# Mutating a nanobody against CsgH

The target is CsgH, a chaperone of curli-like amyloid fiber formation from an unclassified Rhizobium, and the binder is a nanobody.

Target sequence: MNSRTLFGTTDDTRIKACGIAVLGTDWAEFSPFIQAADDFNGSFEIGVVKTSRSGTSQTRQTNRIHVGVFAGTQIRLDRPASVALQMKVMDETGKVVCHLAQSIELDAASNL

Starting nanobody: EVQLVESGGGLVQAGGSLRLSCVASGITVSRAILAWYRQPPGNERDWVATIAGDGAKYADSVKGRFTVSRDNAKNTLYLQMNSLEPEDTATYYCWDLKHRIWGQGTLVTVSS

Here is the predicted structure of the unmutated complex.
Amino acid sequence: MNSRTLFGTTDDTRIKACGIAVLGTDWAEFSPFIQAADDFNGSFEIGVVKTSRSGTSQTRQTNRIHVGVFAGTQIRLDRPASVALQMKVMDETGKVVCHLAQSIELDAASNL
Amino acid sequence: EVQLVESGGGLVQAGGSLRLSCVASGITVSRAILAWYRQPPGNERDWVATIAGDGAKYADSVKGRFTVSRDNAKNTLYLQMNSLEPEDTATYYCWDLKHRIWGQGTLVTVSS
Repeated sequence: MNSRTLFGTTDDTRIKACGIAVLGTDWAEFSPFIQAADDFNGSFEIGVVKTSRSGTSQTRQTNRIHVGVFAGTQIRLDRPASVALQMKVMDETGKVVCHLAQSIELDAASNL
Repeated sequence: EVQLVESGGGLVQAGGSLRLSCVASGITVSRAILAWYRQPPGNERDWVATIAGDGAKYADSVKGRFTVSRDNAKNTLYLQMNSLEPEDTATYYCWDLKHRIWGQGTLVTVSS
């Protein structure tokens, strides 16, 4: 099992942790996560741009956050690839309370 | 079915150390997003730390003194607590973000 965590940046005390967990061996599974105060409501957006020998693909998801927790969405990408990740978490006023922008490399058959 | 069982709590003098265990079943600890919380007597649960993938994030009050880790062979999450203070007295819980499951807790009492 190969795993990696990309923590987002937050300076808002309502957010305990946020980021993207990267899991898997044959496929990279990207699991956005948010751990916020119990009464937090808002939304998150995740964007994934994959570049590989077969071309470029883009995925964008937006989901509402109720009761401050979200960890159910996964994005699966094949290897090898270059991946640009963007994630934003917004409160009900549209304020960005967590953000992440990072590029990673997914190696072929990594750690198998 | 997901279950989390904490152990390792007890009475310790200030400045001492304890290691708590959280044995999981129904999930794979190395792939889970897990957290430690604590509930001081008569107070609400407070976030302590979150572990996801290969990374961890800590509350400011425990940073530098507490360390989370995993033993994948035993499917167990650990909390190493060093330089304990009376303010660390609480029932400690592990938490699985995806399934929203708590353990039953283990009591830590730090005496001066």

Numbering runs sequentially along each chain, without an antibody scheme. All structures and effects on binding here are computed predictions, untested by experiment.

## The site

The nanobody's CDR2 lies along a strand near the target's N-terminus. Binder residues A52, G53 and D54 hydrogen-bond to target T5, while binder K57 rests on target F7 and A17 and bonds to the backbone of K16. Target F33 meets binder I33 and A52, and target Q35 forms hydrogen bonds with binder Y37 and T50. From CDR3, L97 and R100 reach V69 in a target loop.

Each trial mutates the current lead, the best nanobody so far, beginning with this one.

## Trial 1: S30T and R100L

Combining S30T in CDR1 with R100L in CDR3 gives a design inferior by the score. S30 has no stable target contact, whereas R100 leans on target V69. Leucine might seem a natural partner for valine, but the variant cannot be placed reliably on the target, so its contacts are unknown. Neither mutation is kept.

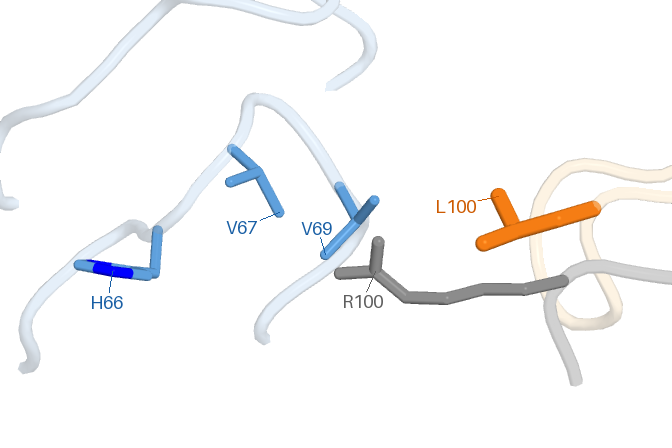
R100L near target H66, V67 and V69, with the old side chain gray, the new one orange and target residues blue. Here and below, any dashes link polar atoms that lie close in one sampled model; the text follows the consensus of the predictions, so the two can differ.

## Trial 2: D54Y, K57S and R100G

With D54Y, K57S and R100G, the design is far inferior by the score and is discarded. No dependable binding pose emerges. D54 hydrogen-bonds to target T5, K57 spans target F7 and A17, and R100 meets target V69. Adding a bulky ring while cutting back the long side chains probably disturbs several parts of the interface at once.

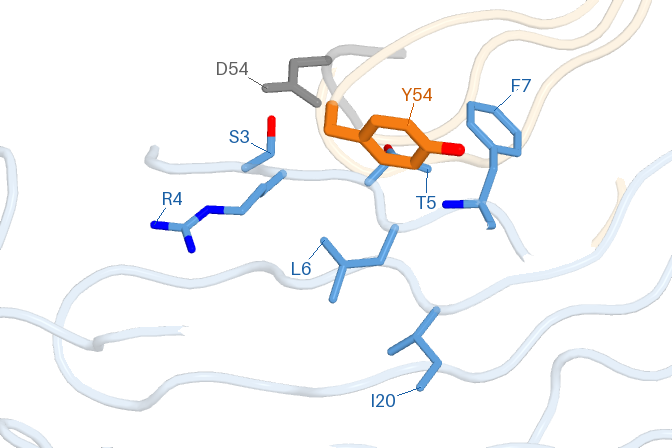
D54Y overlaid on the earlier pose, beside target R4, T5 and F7.

## Trial 3: K98R

K98R in CDR3 leaves the score about level. The lysine only grazes target A71, while arginine hydrogen-bonds to the backbone of target G72. A new bond may gain little when it merely replaces bonds to water. The starting design remains the current lead.

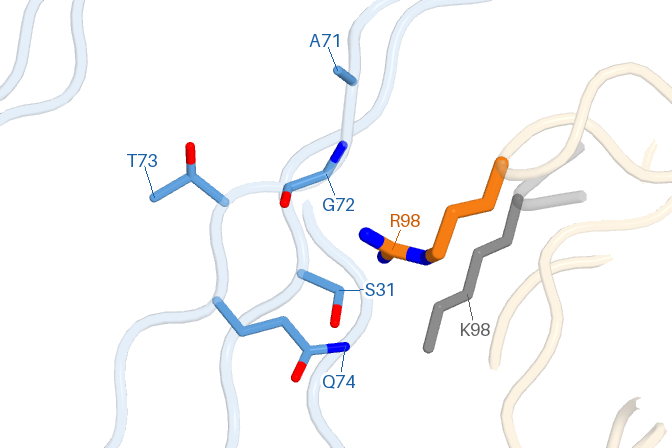
K98R near target A71, G72 and T73.

## Trial 4: R100A

On its own, R100A is inferior by the score. Alanine lacks the long side chain that lies against target V69, and the variant's placement is uncertain. This isolates a contribution from arginine, without showing whether reach or charge matters more. R100 stays.

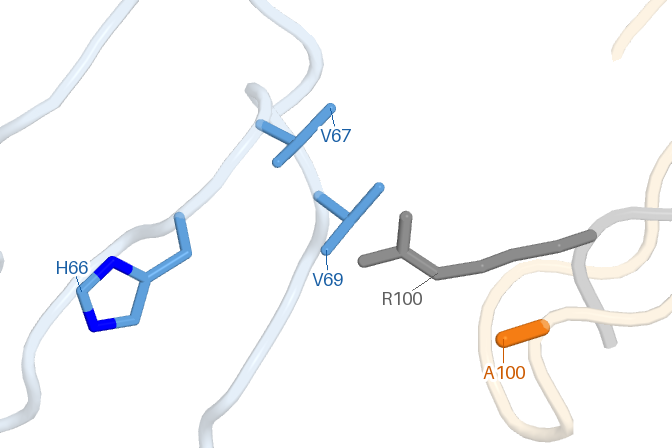
R100A beside target H66, V67 and V69.

## Trial 5: G53H

G53H in CDR2 proves far inferior by the score and is dropped. Glycine bonds to target T5 through its backbone, and the histidine variant has no trustworthy pose. A polar ring may be poorly accommodated here, though there are no new contacts to confirm this.

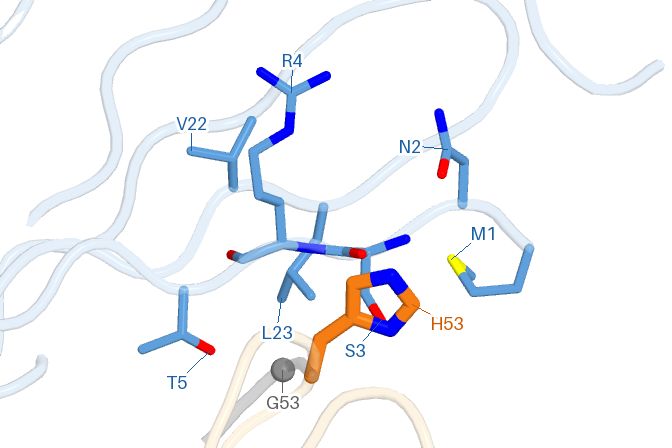
G53H overlaid on the earlier pose, near target S3, T5, V22 and L23.

## Trial 6: R31G and G53N

The pair R31G and G53N is also far inferior by the score. R31G removes the side chain touching target M1, and G53N adds a polar amide near target T5. The complex is too uncertain to show which matters more, and the current lead is unchanged.

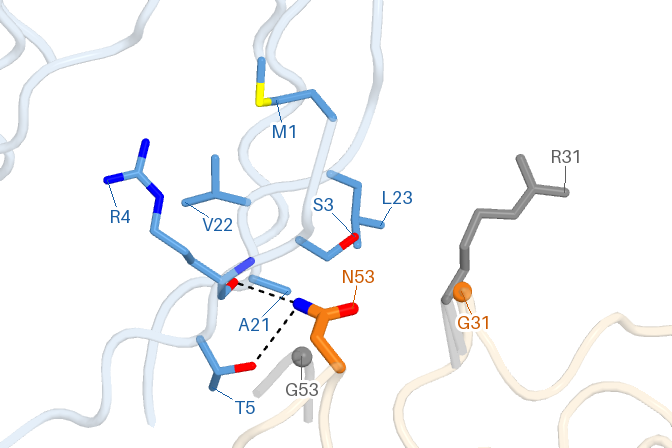
G53N and R31G near target M1, S3, T5 and L23.

## Trial 7: G53F

G53F is superior by the score and becomes the current lead. Glycine's backbone bond to target T5 gives way to a ring nestled against target S3, A21, V22 and L23. Binder D54 trades its own backbone bond to T5 for a side-chain bond, and binder W95 gains contact with target Q35.

The ring's new neighbors are mostly nonpolar, so covering them probably pays for the lost bond. The contrast with histidine suggests that this position accepts bulk when it is hydrophobic.

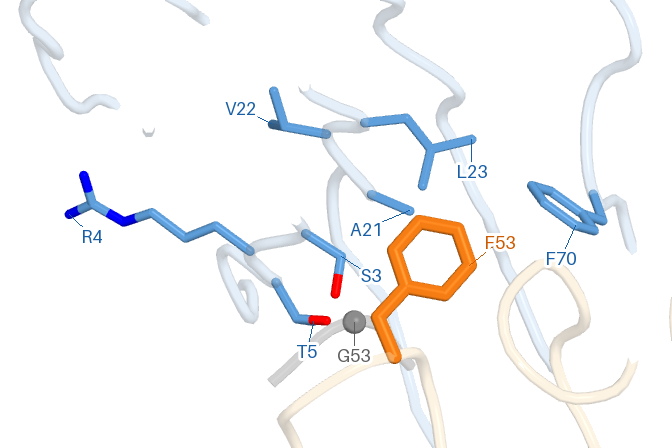
G53F among target S3, A21, V22 and L23.

## Trial 8: V29I and K98L

Adding V29I and K98L makes the design inferior by the score, so neither carries forward. Position 29 has no lasting target contact in either form. K98 skims target F70, whereas leucine settles against target A71, and binder A52 gains packing against target T5. These added contacts do not explain the decline.

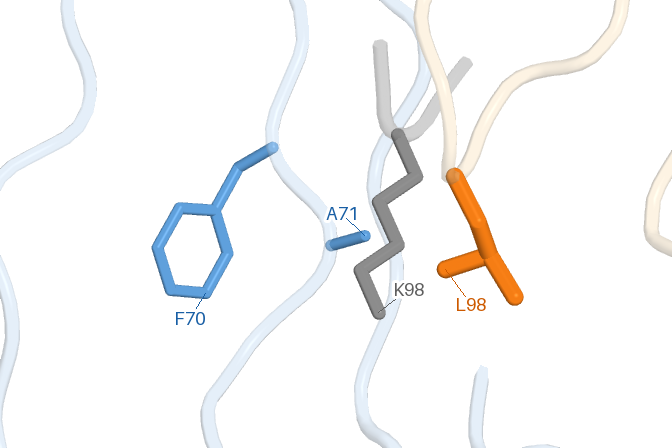
K98L beside target F70 and A71.

## Trial 9: F53G, A56T and K98L

By the score, F53G with A56T and K98L is far inferior to the current lead, which stands. The variant has no reliable pose. A56 and K98 only brush target F7 and F70, respectively, so losing the ring against target A21, V22 and L23 is a plausible cause, though it is not isolated.

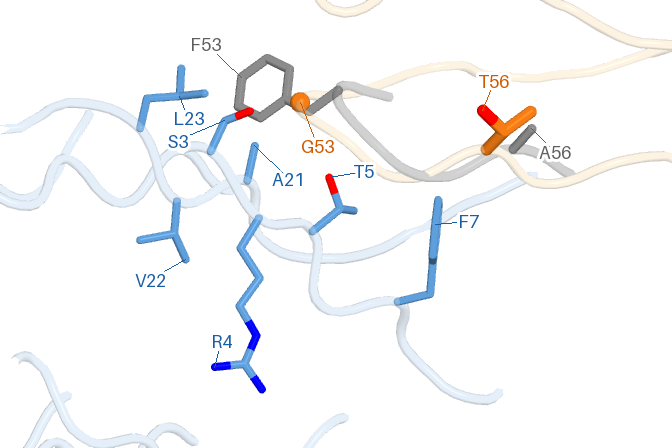
F53G and A56T near target F7, A21, V22 and L23.

## Trial 10: A52V

A52V in CDR2 roughly ties with the current lead by the score and is not adopted. Valine preserves the backbone bond to target T5 and the contact with F33, and adds packing against T5 and F7. Binder I33 also reaches target V69, and binder L97 reaches target G68. The larger side chain appears to fit, with no clear benefit by itself.

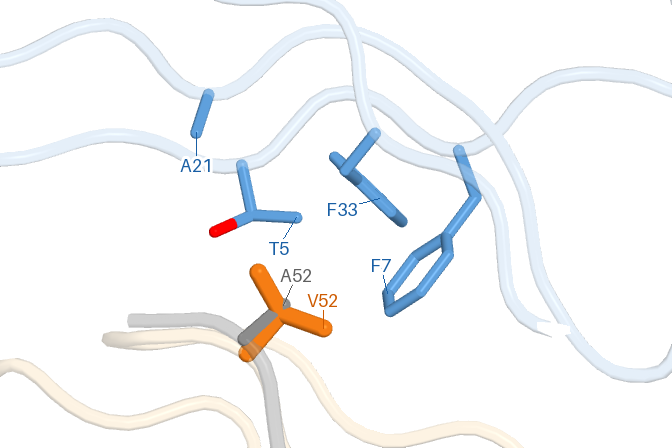
A52V among target T5, F7, A21 and F33.

## Trial 11: T50N, F53Q and D54H

Changing CDR2 through T50N, F53Q and D54H yields a design far inferior by the score. In the current lead, T50 bonds to target Q35, F53 covers the patch around target A21, and D54 bonds to target T5. The variant cannot be positioned with confidence, perhaps because it alters hydrogen-bond geometry while making position 53 polar. It is set aside.

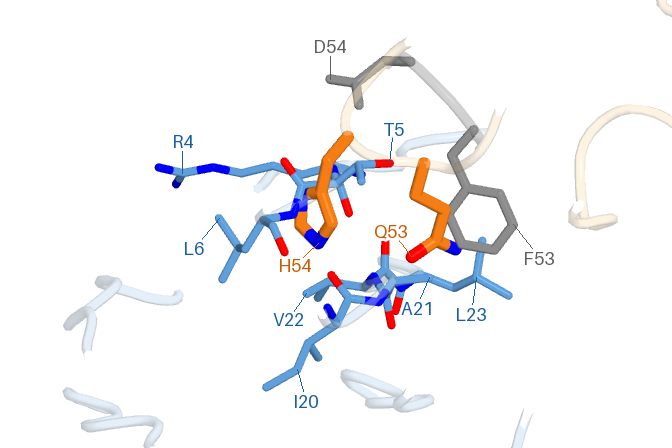
F53Q and D54H overlaid on the earlier pose, near target R4, T5, A21 and L23.

## Trial 12: A52H and W95L

A52H with W95L is far inferior by the score and is rejected. Histidine may crowd the space between target T5 and F33 that accepts alanine or valine, while leucine removes the broad ring lying against target Q35. Without a credible pose, both explanations remain tentative.

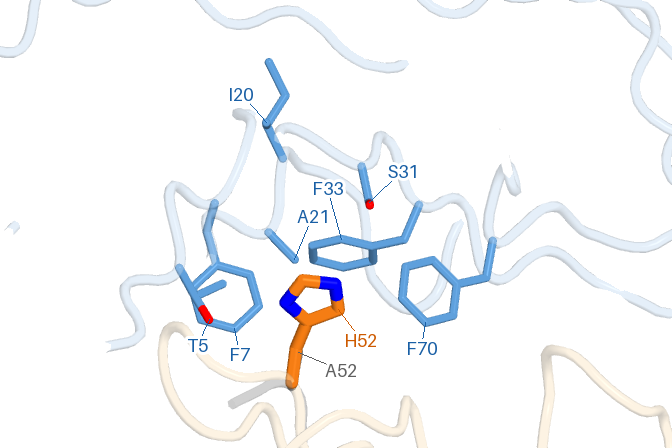
A52H overlaid on the earlier pose, near target T5, F7 and F33.

## Trial 13: A52V and L97T

Together, A52V and L97T are far superior by the score, and both enter the current lead. V52 keeps the backbone bond to target T5 and sits against T5, F33 and F70. In CDR3, leucine's contacts with target I34, Q35, V69 and F70 become threonine's contacts with Q35, V67 and G68. Binder I33 gains target Q35 and G68, binder Y37 gains target A37, and binder W95 leaves Q35.

Because A52V alone makes little difference on the same background, the gain depends on L97T, either by itself or in cooperation with valine. The smaller threonine may let the target loop settle more closely against the nanobody.

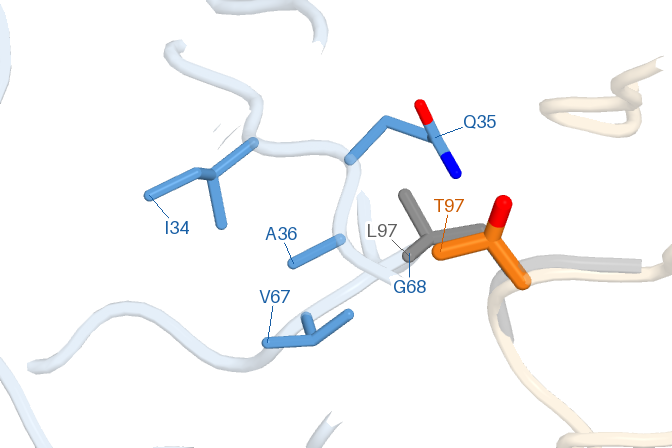
L97T near target Q35, V67 and G68, with the old binder overlaid on the new pose.

## Trial 14: A35T, A56K and K57V

The combination of A35T, A56K and K57V is far inferior by the score and is not retained. Binder position 35 turns a faint contact with target Q35 into a hydrogen bond, but binder Y37 loses its own bond to Q35 and its contact with target A37. Position 56 still only grazes target F7.

V57 keeps lysine's contact with F7 but loses target A17 and the backbone bond to K16, and binder T50 loses A17 too. Valine is probably too short here, while the new threonine may compete with an existing partner of Q35.

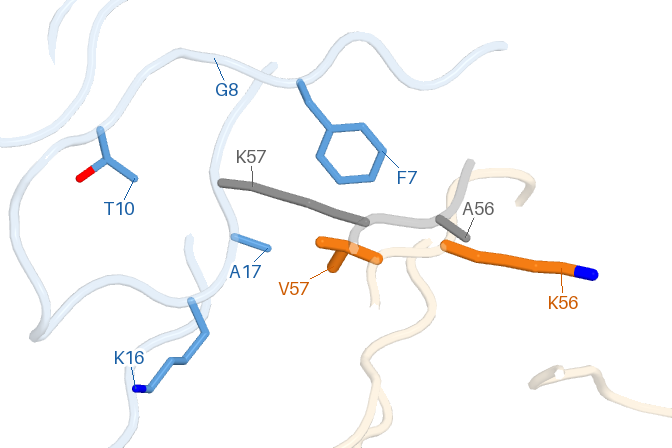
K57V and A56K near target F7, K16 and A17.

## Trial 15: F53K, K57E and R100K

A design bearing F53K, K57E and R100K is far inferior by the score, and its binding mode is unresolved. F53K puts a charge where the ring covers target A21, L23 and F70. Glutamate at 57 cannot replace lysine as a side-chain hydrogen-bond donor near target K16. R100K alters a residue that now bonds to the backbone of target A37 and lies along D38 and D39. Any of these could contribute, and none is kept.

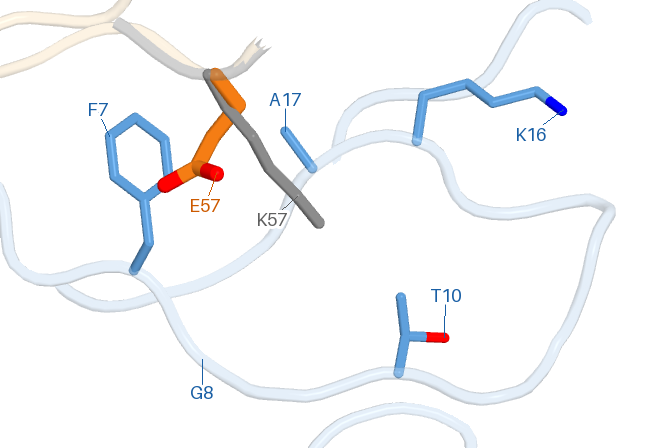
K57E overlaid on the earlier pose, beside target F7, K16 and A17.

## Trial 16: D54E, A56T and K98R

With D54E, A56T and K98R, the design is superior by the score and takes over as the current lead. D54 rests on target R4 and hydrogen-bonds to T5, whereas E54 only skims S3, R4 and T5. Position 56 stays at the fringe of target F7, and R98 meets target G68 and V69 just as lysine does. The contacts do not account for the gain, and no single mutation can be credited.

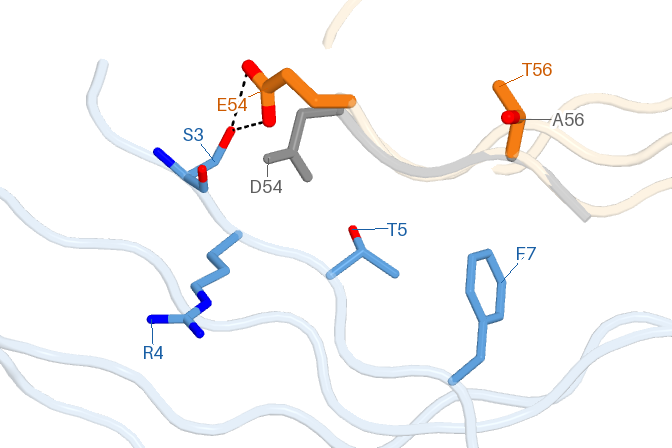
D54E and A56T beside target S3, R4, T5 and F7.

## Trial 17: R31F, T56Y and R100P

Introducing R31F, T56Y and R100P leaves the design far inferior by the score, so the current lead holds. F31 exchanges faint contacts with target M1 and F70 for packing against L23, and position 56 remains marginal to target F7. Proline gives up arginine's contacts with target D38 and D39, including a salt bridge to D39, and just brushes V69.

The pose shifts, with binder T97 gaining a bond to target Q35 and binder I33 losing target Q35, G68 and F70. The lost charge pair and proline's backbone constraint are plausible causes, though the other mutations may share responsibility.

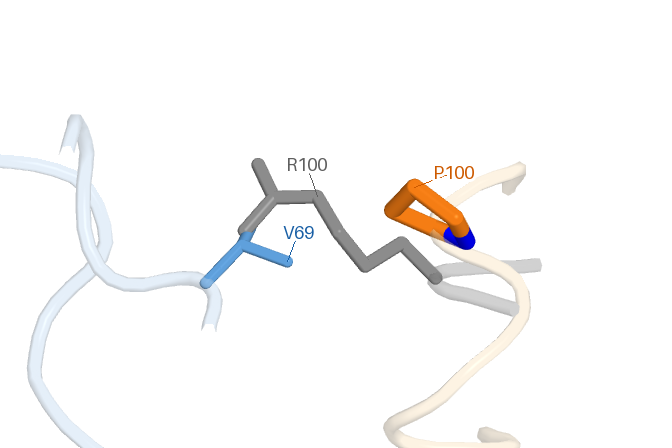
R100P near target V69, with the old binder overlaid on the new pose.

## The final design

The best design comes from trial 16 and carries A52V, G53F, D54E, A56T, L97T and K98R. It is far superior to the start by the score, and its interface is predicted with confidence.

Final nanobody: EVQLVESGGGLVQAGGSLRLSCVASGITVSRAILAWYRQPPGNERDWVATIVFEGTKYADSVKGRFTVSRDNAKNTLYLQMNSLEPEDTATYYCWDTRHRIWGQGTLVTVSS

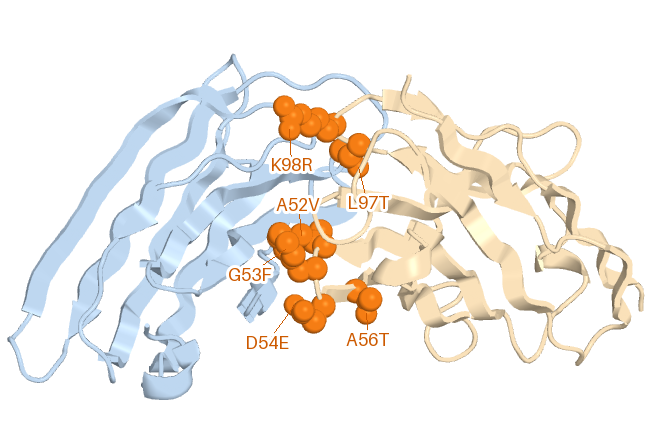
The final complex, with the target pale blue, the binder pale orange and side chains that differ from the start as orange spheres.

## What CsgH wants from a binder

In CDR2, the predictions favor a hydrophobic ring at 53 to cover target A21, L23 and F70. They also favor a compact nonpolar residue at 52, with its backbone bonded to target T5, and a long hydrogen-bond donor at 57, where lysine crosses target F7 and A17 to reach the K16 backbone. Binder Y37 and T50 supply hydroxyl groups for target Q35, while binder I33 offers a nonpolar surface to target F33 and F70.

In CDR3, the preferred arrangement has a small threonine at 97, paired with V52, against target Q35, V67 and G68. Arginine at 100 complements the acidic target residues D38 and D39.

The predictions argue against histidine at 53 and alanine at 100. With less certainty, since the mutations come in groups, they also disfavor other polar or charged residues at 53, histidine at 52, short or acidic residues at 57, leucine at 98 and other replacements of R100. Extra contacts alone are a poor guide to predicted binding, so each should be weighed against what the rest of the interface gives up.